# Recognition of a FlgD strand surface by an antibody Fv

A surface made largely of β-strands poses a mixed chemical problem: a binder must cover nonpolar side chains while accommodating exposed backbone groups and nearby charges. The site on the basal-body rod modification protein FlgD from Planctomycetota is of this kind, with alanines and isoleucines set among polar and charged residues.

The target sequence, possibly a single domain, is: MSTTTSSATSASSLQMDYMTLLVAQLQNQNPLEPMDNDQMAMQLAQYSQLQQLEGMNNSFSSVLDATQKSYASSLIGKTVSYYATQADGSSGAAEGVVKEVGTNSDGKVILNVNDIALSLDDIVTIK

The starting Fv is: VH: EVQLVESGGGLVQPGGSLRLSCAASGFTFSTGLMHWVRQAPGKGLEWVARIDLEAGFIRYADSVKGRFTISADTSKNTAYLQMNSLRAEDTAVYYCAREEYIDKNPLSGLHYWGQGTLVTVSS VL: DIQMTQSPSSLSASVGDRVTITCRASQDLSSNLNENLAWYQQKPGKAPKLLIYWADRLESGVPSRFSGSGSGTDFTLTISSLQPEDFATYYCQQSKDYPLTFGQGTKVEIK

The predicted pose of the binder on its target:
Amino acid sequence: MSTTTSSATSASSLQMDYMTLLVAQLQNQNPLEPMDNDQMAMQLAQYSQLQQLEGMNNSFSSVLDATQKSYASSLIGKTVSYYATQADGSSGAAEGVVKEVGTNSDGKVILNVNDIALSLDDIVTIK
Amino acid sequence: EVQLVESGGGLVQPGGSLRLSCAASGFTFSTGLMHWVRQAPGKGLEWVARIDLEAGFIRYADSVKGRFTISADTSKNTAYLQMNSLRAEDTAVYYCAREEYIDKNPLSGLHYWGQGTLVTVSS
Amino acid sequence: DIQMTQSPSSLSASVGDRVTITCRASQDLSSNLNENLAWYQQKPGKAPKLLIYWADRLESGVPSRFSGSGSGTDFTLTISSLQPEDFATYYCQQSKDYPLTFGQGTKVEIK
């Protein structure tokens, strides 16, 4: 998956929030009136399901990253085209040989073409 | 307001080392190209090195390759030039400069320059 | 490496004169998108200031009396009516290929 999850809170963020609330409840809970065990069990079951989905999403992201890096590496030495803005403001085609591949600080795959950084999404043709 | 401020220049003996810093403000320091350009006293301009802030792709002039290292720390909005094995001919004012893009087309010009920092290599 | 040769090395002119500086590259500076040539002004003790990029595009804040022209290997910077603040050294610079290279400079002096 080439995109991040939607703007909704991730499972890891929900996990941290839930654990914070659970710890706060345990630290402040009246020992004579403990939390309803069925409600706690249901909450923990939902939490476990979210953890599993988060784990699957992380594994898929890792495979996608590896696949993108492998594909980008196969482009080294090939001529690619991409669109760029010309002096008059119009879109024009540029071509260049892929010199090297790297990743930026966000971990996104970057290609060195014409001594600038391109993403895989920027490529129009490959020759 | 875009500002670039160099620091770290000074007097050093041949074979010594200096690290120059270029503190940037007024723009997004995560993309674009940062350059170092030097000017020996009474002489013209000489390009030294370049780093792409996004991907870290680096180029050096042949006269400094193997002795100088360009780097950047985007969390500090600062570019660096580590100069090792300095020679008398490295004596110059060192400028950092920024080249902008318009949609994957470098403007082919250094739009913003710092004030320069003097490096003197003398015994 | 692409060598850049400016002409003349220096010139003397009066306020109001039309001044023309030429720059010749050892290789074609054209790409699919633009001409990879810039012009700079530098005053003593100051950093260079970009005047023209893409051979003929005026940088923001630069007076309209400055203009650039040319393509391929031959380029010209023109100052249509020289002002007192224009007495400086001018450099051309190519960005077609690394290493980036500058012309040797043209000093414009008051007559």
């Amino acid at each position: 998956m080439s995109t991040t999850t939607s703007s909704a809170t991730s499972a890891s963020s929900l996990q941290m929030d839930y654990m914070t609330l659970l710890v706060a409840q345990l630290q402040n809970q009246n020992p004579l009136e403990p939390m309803d065990n069925d409600q706690m069990a249901m909450q923990l079951a939902q939490y476990s399901q979210l953890q599993q989905l988060e784990g699957m999403n992380n594994s898929f992201s890792s495979v996608l990253d590896a696949t993108q890096k492998s594909y980008a590496s196969s482009l080294i030495g090939k001529t690619v085209s991409y669109y760029a803005t010309q002096a008059d403001g119009s879109s024009g085609a540029a071509e260049g040989v892929v010199k090297e591949v790297g990743t930026n600080s966000d971990g996104k795959v970057i290609l060195n073409v014409n001594d600038i950084a391109l993403s895989l999404d920027d490529i129009v043709t490959i020759k | 307001e875009v500002q670039l401020v160099e620091s770290g220049g000074g007097l050093v003996q041949p074979g010594g080392s200096l690290r120059l810093s270029c503190a940037a403000s007024g723009f997004t320091f995560s993309t674009g190209l940062m350059h170092w350009v030097r000017q020996a006293p009474g002489k013209g301009l000489e390009w030294v090195a370049r780093i792409d802030l996004e991907a870290g792709f680096i180029r050096y002039a042949d006269s400094v390759k193997g002795r100088f290292t360009i780097s950047a720390d985007t969390s500090k909005n600062t570019a660096y030039l580590q100069m090792n094995s300095l020679r008398a001919e490295d004596t110059a004012v060192y400028y950092c400069a920024r080249e902008e893009y318009i949609d994957k087309n470098p403007l082919s010009g250094l739009h913003y320059w710092g004030q320069g920092t003097l490096v003197t290599v003398s015994s | 490496d692409i060598q850049m040769t400016q002409s003349p090395s220096s010139l003397s002119a009066s306020v109001g004169d039309r001044v023309t500086i030429t720059c010749r590259a050892s290789q074609d500076l054209s790409s699919n998108l633009n001409e990879n040539l810039a012009w700079y002004q530098q005053k003593p003790g100051k950093a260079p200031k970009l005047l023209i990029y893409w051979a003929d595009r005026l940088e923001s804040g630069v007076p309209s009396r400055f203009s650039g022209s040319g393509s391929g290997t031959d380029f010209t910077l023109t100052i249509s009516s020289l002002q007192p603040e224009d007495f400086a050294t001018y450099y051309c610079q190519q960005s077609k290929d690394y290493p980036l290279t500058f012309g040797q400079g043209t000093k414009v002096e008051i007559k």

All structures and binding effects here are computed, not measured. Numbering is sequential along each chain rather than following an antibody scheme. Binder residues are marked heavy or light, and each variant is made from and compared with the running best.

## The hydrophobic patch and the strand edge

With heavy F57→M and heavy Y101→V applied, binding to the target is presumably reduced. In the starting design, the CDR-H2 phenylalanine lies against target E100, I110, L111 and N112, and the CDR-H3 tyrosine covers target I116. The variant cannot be placed reliably, so its contacts are unknown. Losing two aromatic surfaces plausibly costs packing, although neither mutation can be blamed alone. The starting design is retained.

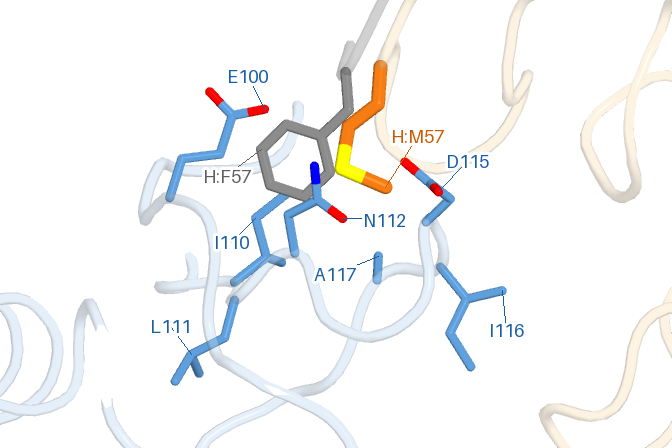
Heavy F57→M is shown near target E100, I110, L111 and N112, with the old side chain gray, the new one orange and target residues blue. The close-ups each come from a single predicted structure, whose polar contacts are dashed; the text follows the consensus of the predictions, so the two can differ.

Predicted binding with heavy I102→N and light N32→S holds. The new heavy asparagine rests on target T85, which the isoleucine only grazes. The light serine replaces marginal contacts with target Q86, A93 and A94 with a hydrogen bond to the A93 backbone. These contacts bring no clear net benefit, and neither mutation is kept.

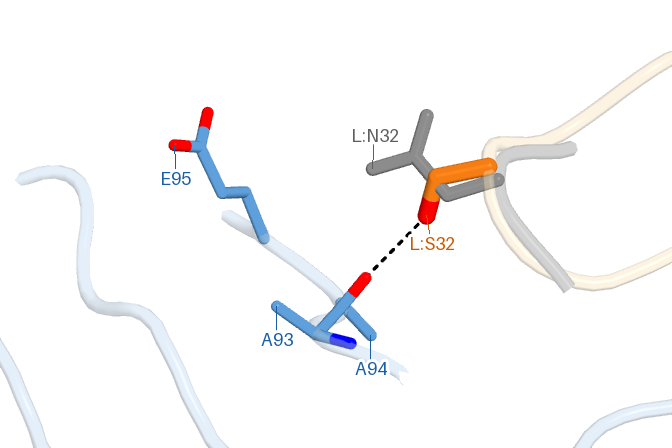
Light N32→S is shown beside target A93, A94 and E95.

Heavy L33→W in CDR-H1, together with heavy I102→L in CDR-H3, is predicted to strengthen binding to the target. The original CDR-H1 leucine scarcely reaches target D115, whereas tryptophan hydrogen-bonds to its backbone and covers target I116. An indole, with an NH donor on a broad ring, seems well suited to a backbone carbonyl beside a nonpolar side chain.

Heavy L102 also sits more closely on target T85, so the credit cannot be divided. Heavy E54, F57 and K104 gain contacts with target A117, G102 and A84, respectively, while light R57 loses its hydrogen bond to the target A87 backbone. Both mutations are carried forward.

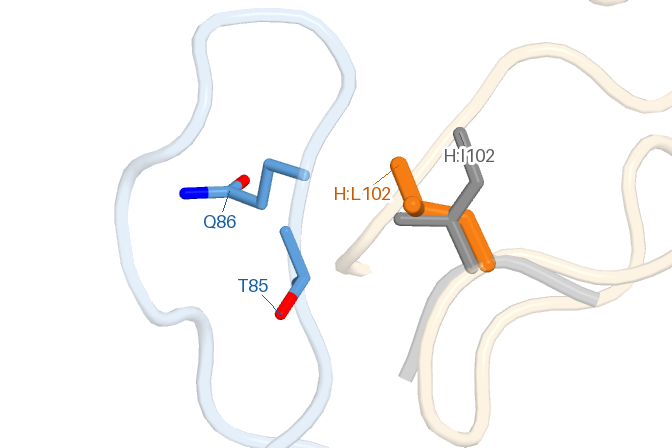
Heavy I102→L is shown beside target T85 and Q86.

## CDR-H3 and the light-chain rim

Once heavy I58→T and light R57→K are made, the modelled interaction is preserved as in the running best. Neither residue at heavy position 58 engages the target steadily. The shorter lysine only brushes target A87, where arginine packs, and heavy R50 loses a hydrogen bond to the target D115 backbone. The pair is not adopted here.

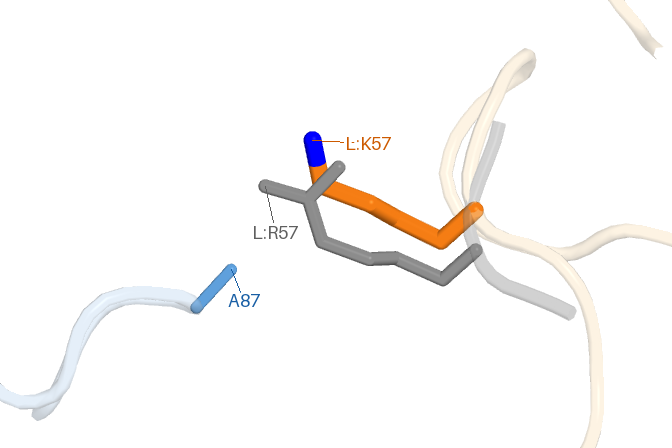
Light R57→K is shown beside target A87.

With heavy D103→V and light Y98→R applied, binding is expected to be reduced. Valine keeps the backbone-to-backbone hydrogen bond with target T85 but lacks the aspartate's additional hydrogen bond and packing there. Arginine gives up the tyrosine's contact with target D115 and brings positive charge near target K99, while the salt bridge from heavy R59 to target D115 disappears. Repulsion and lost contacts may both contribute, and the variant is discarded.

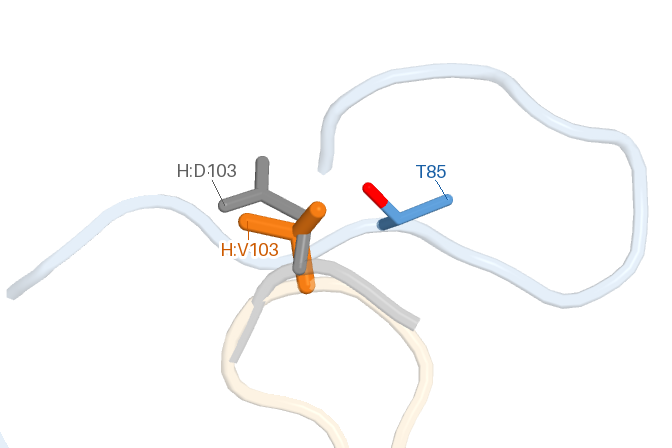
Heavy D103→V is shown beside target T85.

Computed binding with light R57→K alone holds. Contact with target A87 again becomes marginal, suggesting that the arginine's packing on this loop contributes little. The running best is unchanged.

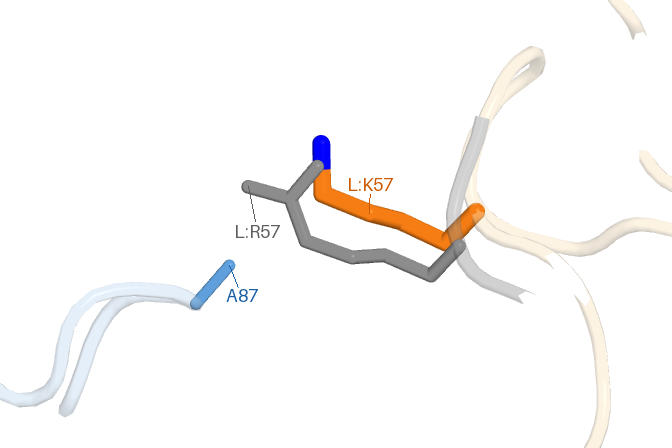
The single mutation light R57→K is shown with target A87.

The CDR-H2 mutation heavy I58→T, also tested alone, leaves predicted binding as it is. Neither side chain makes lasting target contact, which may be why a smaller, more polar β-branched residue is tolerated. This variant is set aside.

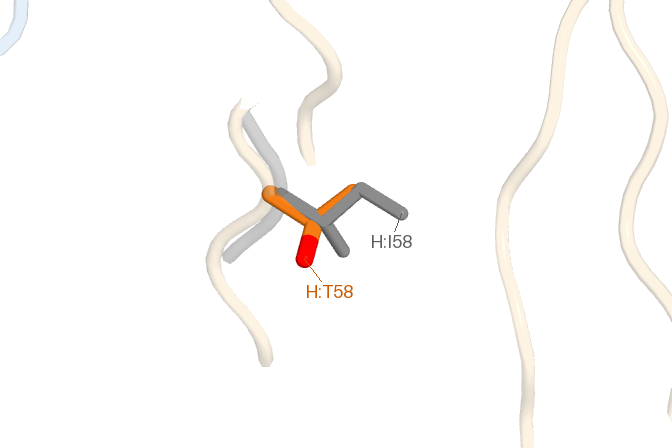
Heavy I58→T is shown with no target residue close enough to draw.

Once heavy L110→F and light R57→K are made, the predicted interaction stays about the same. The larger CDR-H3 ring, like the leucine it replaces, finds no stable partner on the target, and the lysine again skims target A87. Added bulk apparently offers little here, and the running best stands.

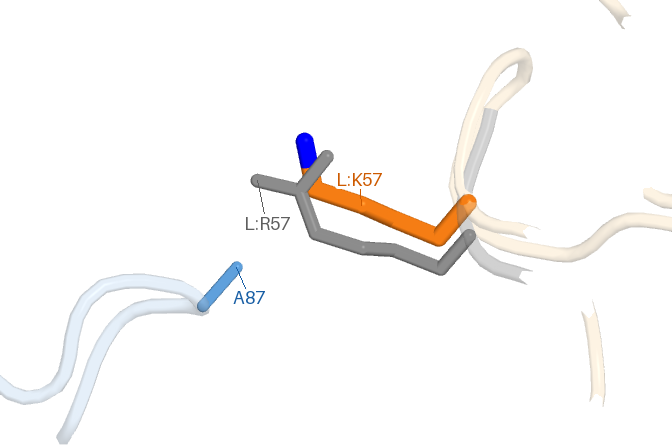
Light R57→K, from the variant containing heavy L110→F, is shown near target A87.

With heavy D103→S and light L33→S applied, binding is presumably reduced. Like valine, serine at heavy position 103 retains only the backbone pairing with target T85. The light leucine covers target A84, G92 and A94, whereas its replacement just reaches target Q86. Such small target residues probably favor a nonpolar partner long enough to lie across them, although this mutation is not isolated. Light N32 gains contacts with target A94 and E95, but heavy R50 loses its bond to the target D115 backbone. Neither mutation is kept.

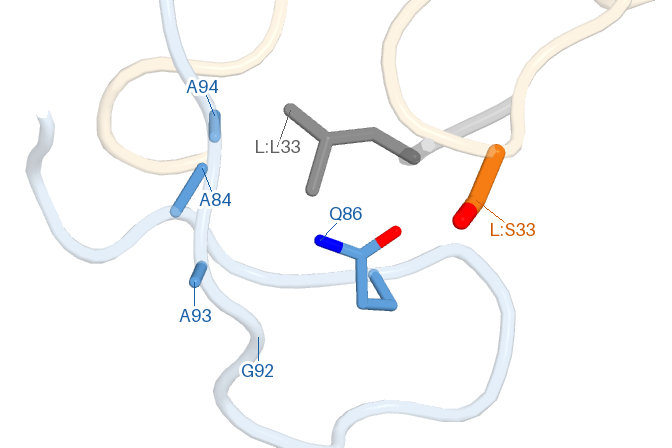
Light L33→S is shown among target A84, Q86, G92, A93 and A94.

## The acidic positions of CDR-H2 and the surrounding loops

Predicted binding with heavy E54→L and heavy N105→Y worsens sharply. Leucine preserves packing against target N104, I110 and A117 but cannot reproduce the glutamate's hydrogen bond to N104. Tyrosine lies against target A84 and T85 without the asparagine's bond to the T85 backbone. Heavy K104 also loses contact with target Y82 and A84, and light L33 with target A84. Trading directional bonds for bulk may leave polar groups unsatisfied and displace neighbors. The variant is discarded.

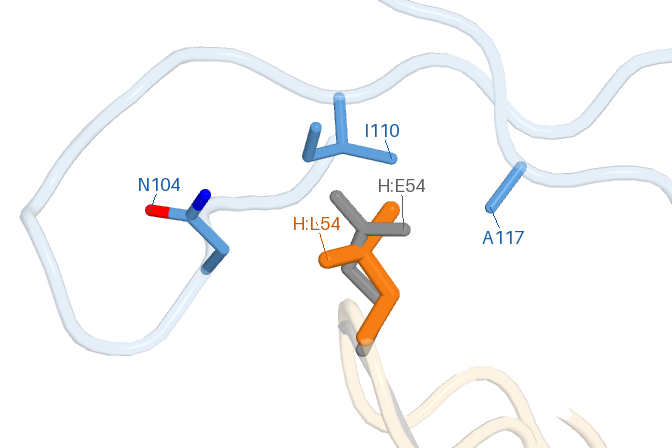
Heavy E54→L is shown beside target N104, I110 and A117.

The CDR-H2 mutation heavy D52→E strengthens predicted binding. Aspartate hardly reaches target A117, while glutamate, one methylene longer, packs against it. Because the charge is unchanged, reach is the likely explanation. The gain comes despite loss of the heavy R50 bond to the target D115 backbone and the heavy E54 contact with target A117. This mutation is carried forward.

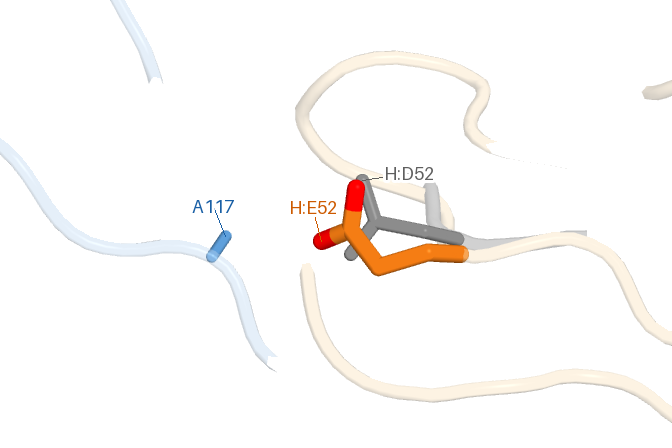
Heavy D52→E is shown beside target A117.

Once heavy I58→T and light R57→K are made on this background, the modelled interaction is strengthened. The contacts do not explain why. Heavy position 58 still has no steady partner, both light side chains only graze target A87, and heavy D103 loses its side-chain hydrogen bond to target T85. The same pair is neutral before heavy D52→E, so its effect may depend on context or reflect variation between predictions. Both mutations enter the running best.

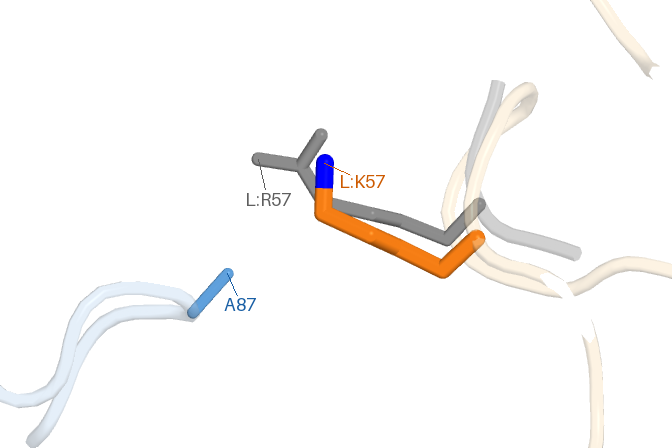
Light R57→K is shown near target A87 in the heavy E52 background.

With heavy L102→E and heavy N105→Y applied, binding is expected to be greatly reduced. Glutamate abandons the leucine's packing on target T85, and tyrosine again replaces a hydrogen bond with packing on target A84 and T85. Heavy D103 regains its side-chain bond to target T85 but loses the backbone pairing, suggesting that CDR-H3 sits less well along the strand. Heavy N105→Y thus accompanies two large losses, though it is never tested alone. Neither mutation is kept.

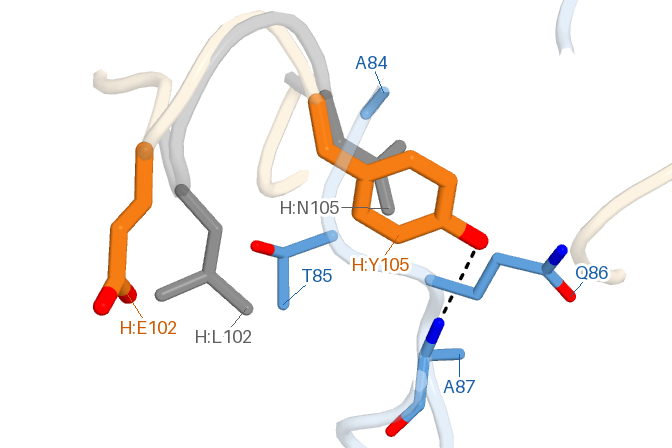
Heavy N105→Y and heavy L102→E are shown along target A84, T85, Q86 and A87.

Computed binding with heavy E52→R and light N32→H worsens greatly. Arginine contacts target I116 instead of A117, and nearby heavy E54 loses its hydrogen bond to target N104 and its packing on target N104 and I110. Histidine settles against target A94, which the asparagine only brushes. A longer, oppositely charged residue plausibly disturbs CDR-H2, but a contribution from histidine cannot be excluded. The variant is discarded.

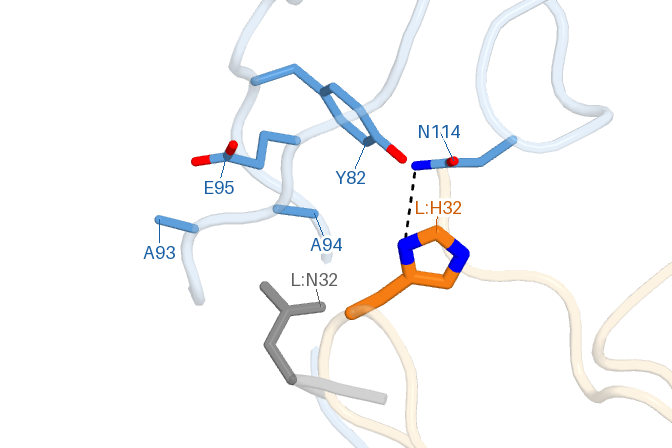
Light N32→H is shown among target Y82, A93, A94, E95 and N114.

## The whole interface

The overall best design carries heavy L33→W, D52→E, I58→T and I102→L, with light R57→K. It is predicted to bind far better than the start, and its interface is modelled with confidence.

Its sequence is: VH: EVQLVESGGGLVQPGGSLRLSCAASGFTFSTGWMHWVRQAPGKGLEWVARIELEAGFTRYADSVKGRFTISADTSKNTAYLQMNSLRAEDTAVYYCAREEYLDKNPLSGLHYWGQGTLVTVSS VL: DIQMTQSPSSLSASVGDRVTITCRASQDLSSNLNENLAWYQQKPGKAPKLLIYWADKLESGVPSRFSGSGSGTDFTLTISSLQPEDFATYYCQQSKDYPLTFGQGTKVEIK

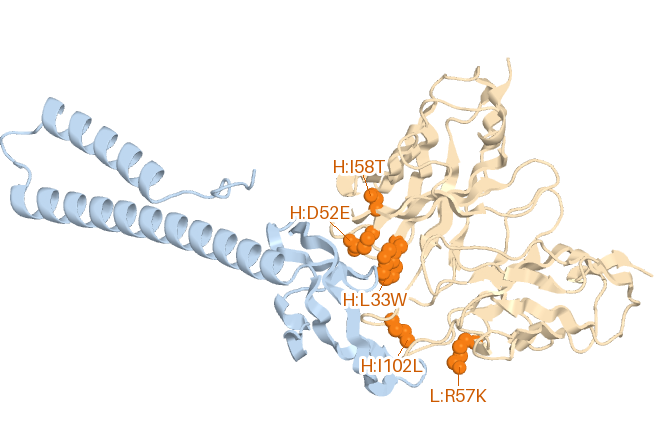
The final complex is shown with the target pale blue, the binder pale orange and side chains that differ from the start as orange spheres.

The predictions favor aromatic cover of the target's isoleucines, with heavy F57 over target I110 and heavy W33 over target I116, where it also bonds to the D115 backbone. Heavy R50 and R59 form salt bridges with target D115, and light Y98 rests against it. Glutamate is favored at heavy position 52 for its reach to target A117, and at heavy position 54 for its hydrogen bond to target N104.

At target T85, the favored arrangement combines nonpolar packing from heavy L102, backbone pairing from heavy D103 and a compact hydrogen-bonding amide from heavy N105. Heavy K104 spans the adjacent nonpolar surface and pairs with target D122, while light L33 covers target Q86 and G92.

With the caution that these mutations are tested in pairs, the predictions argue against removing the ring at heavy position 57, shrinking light L33, replacing the hydrogen bonds of heavy E54 and N105 with bulk, or placing arginine at heavy position 52 or light position 98.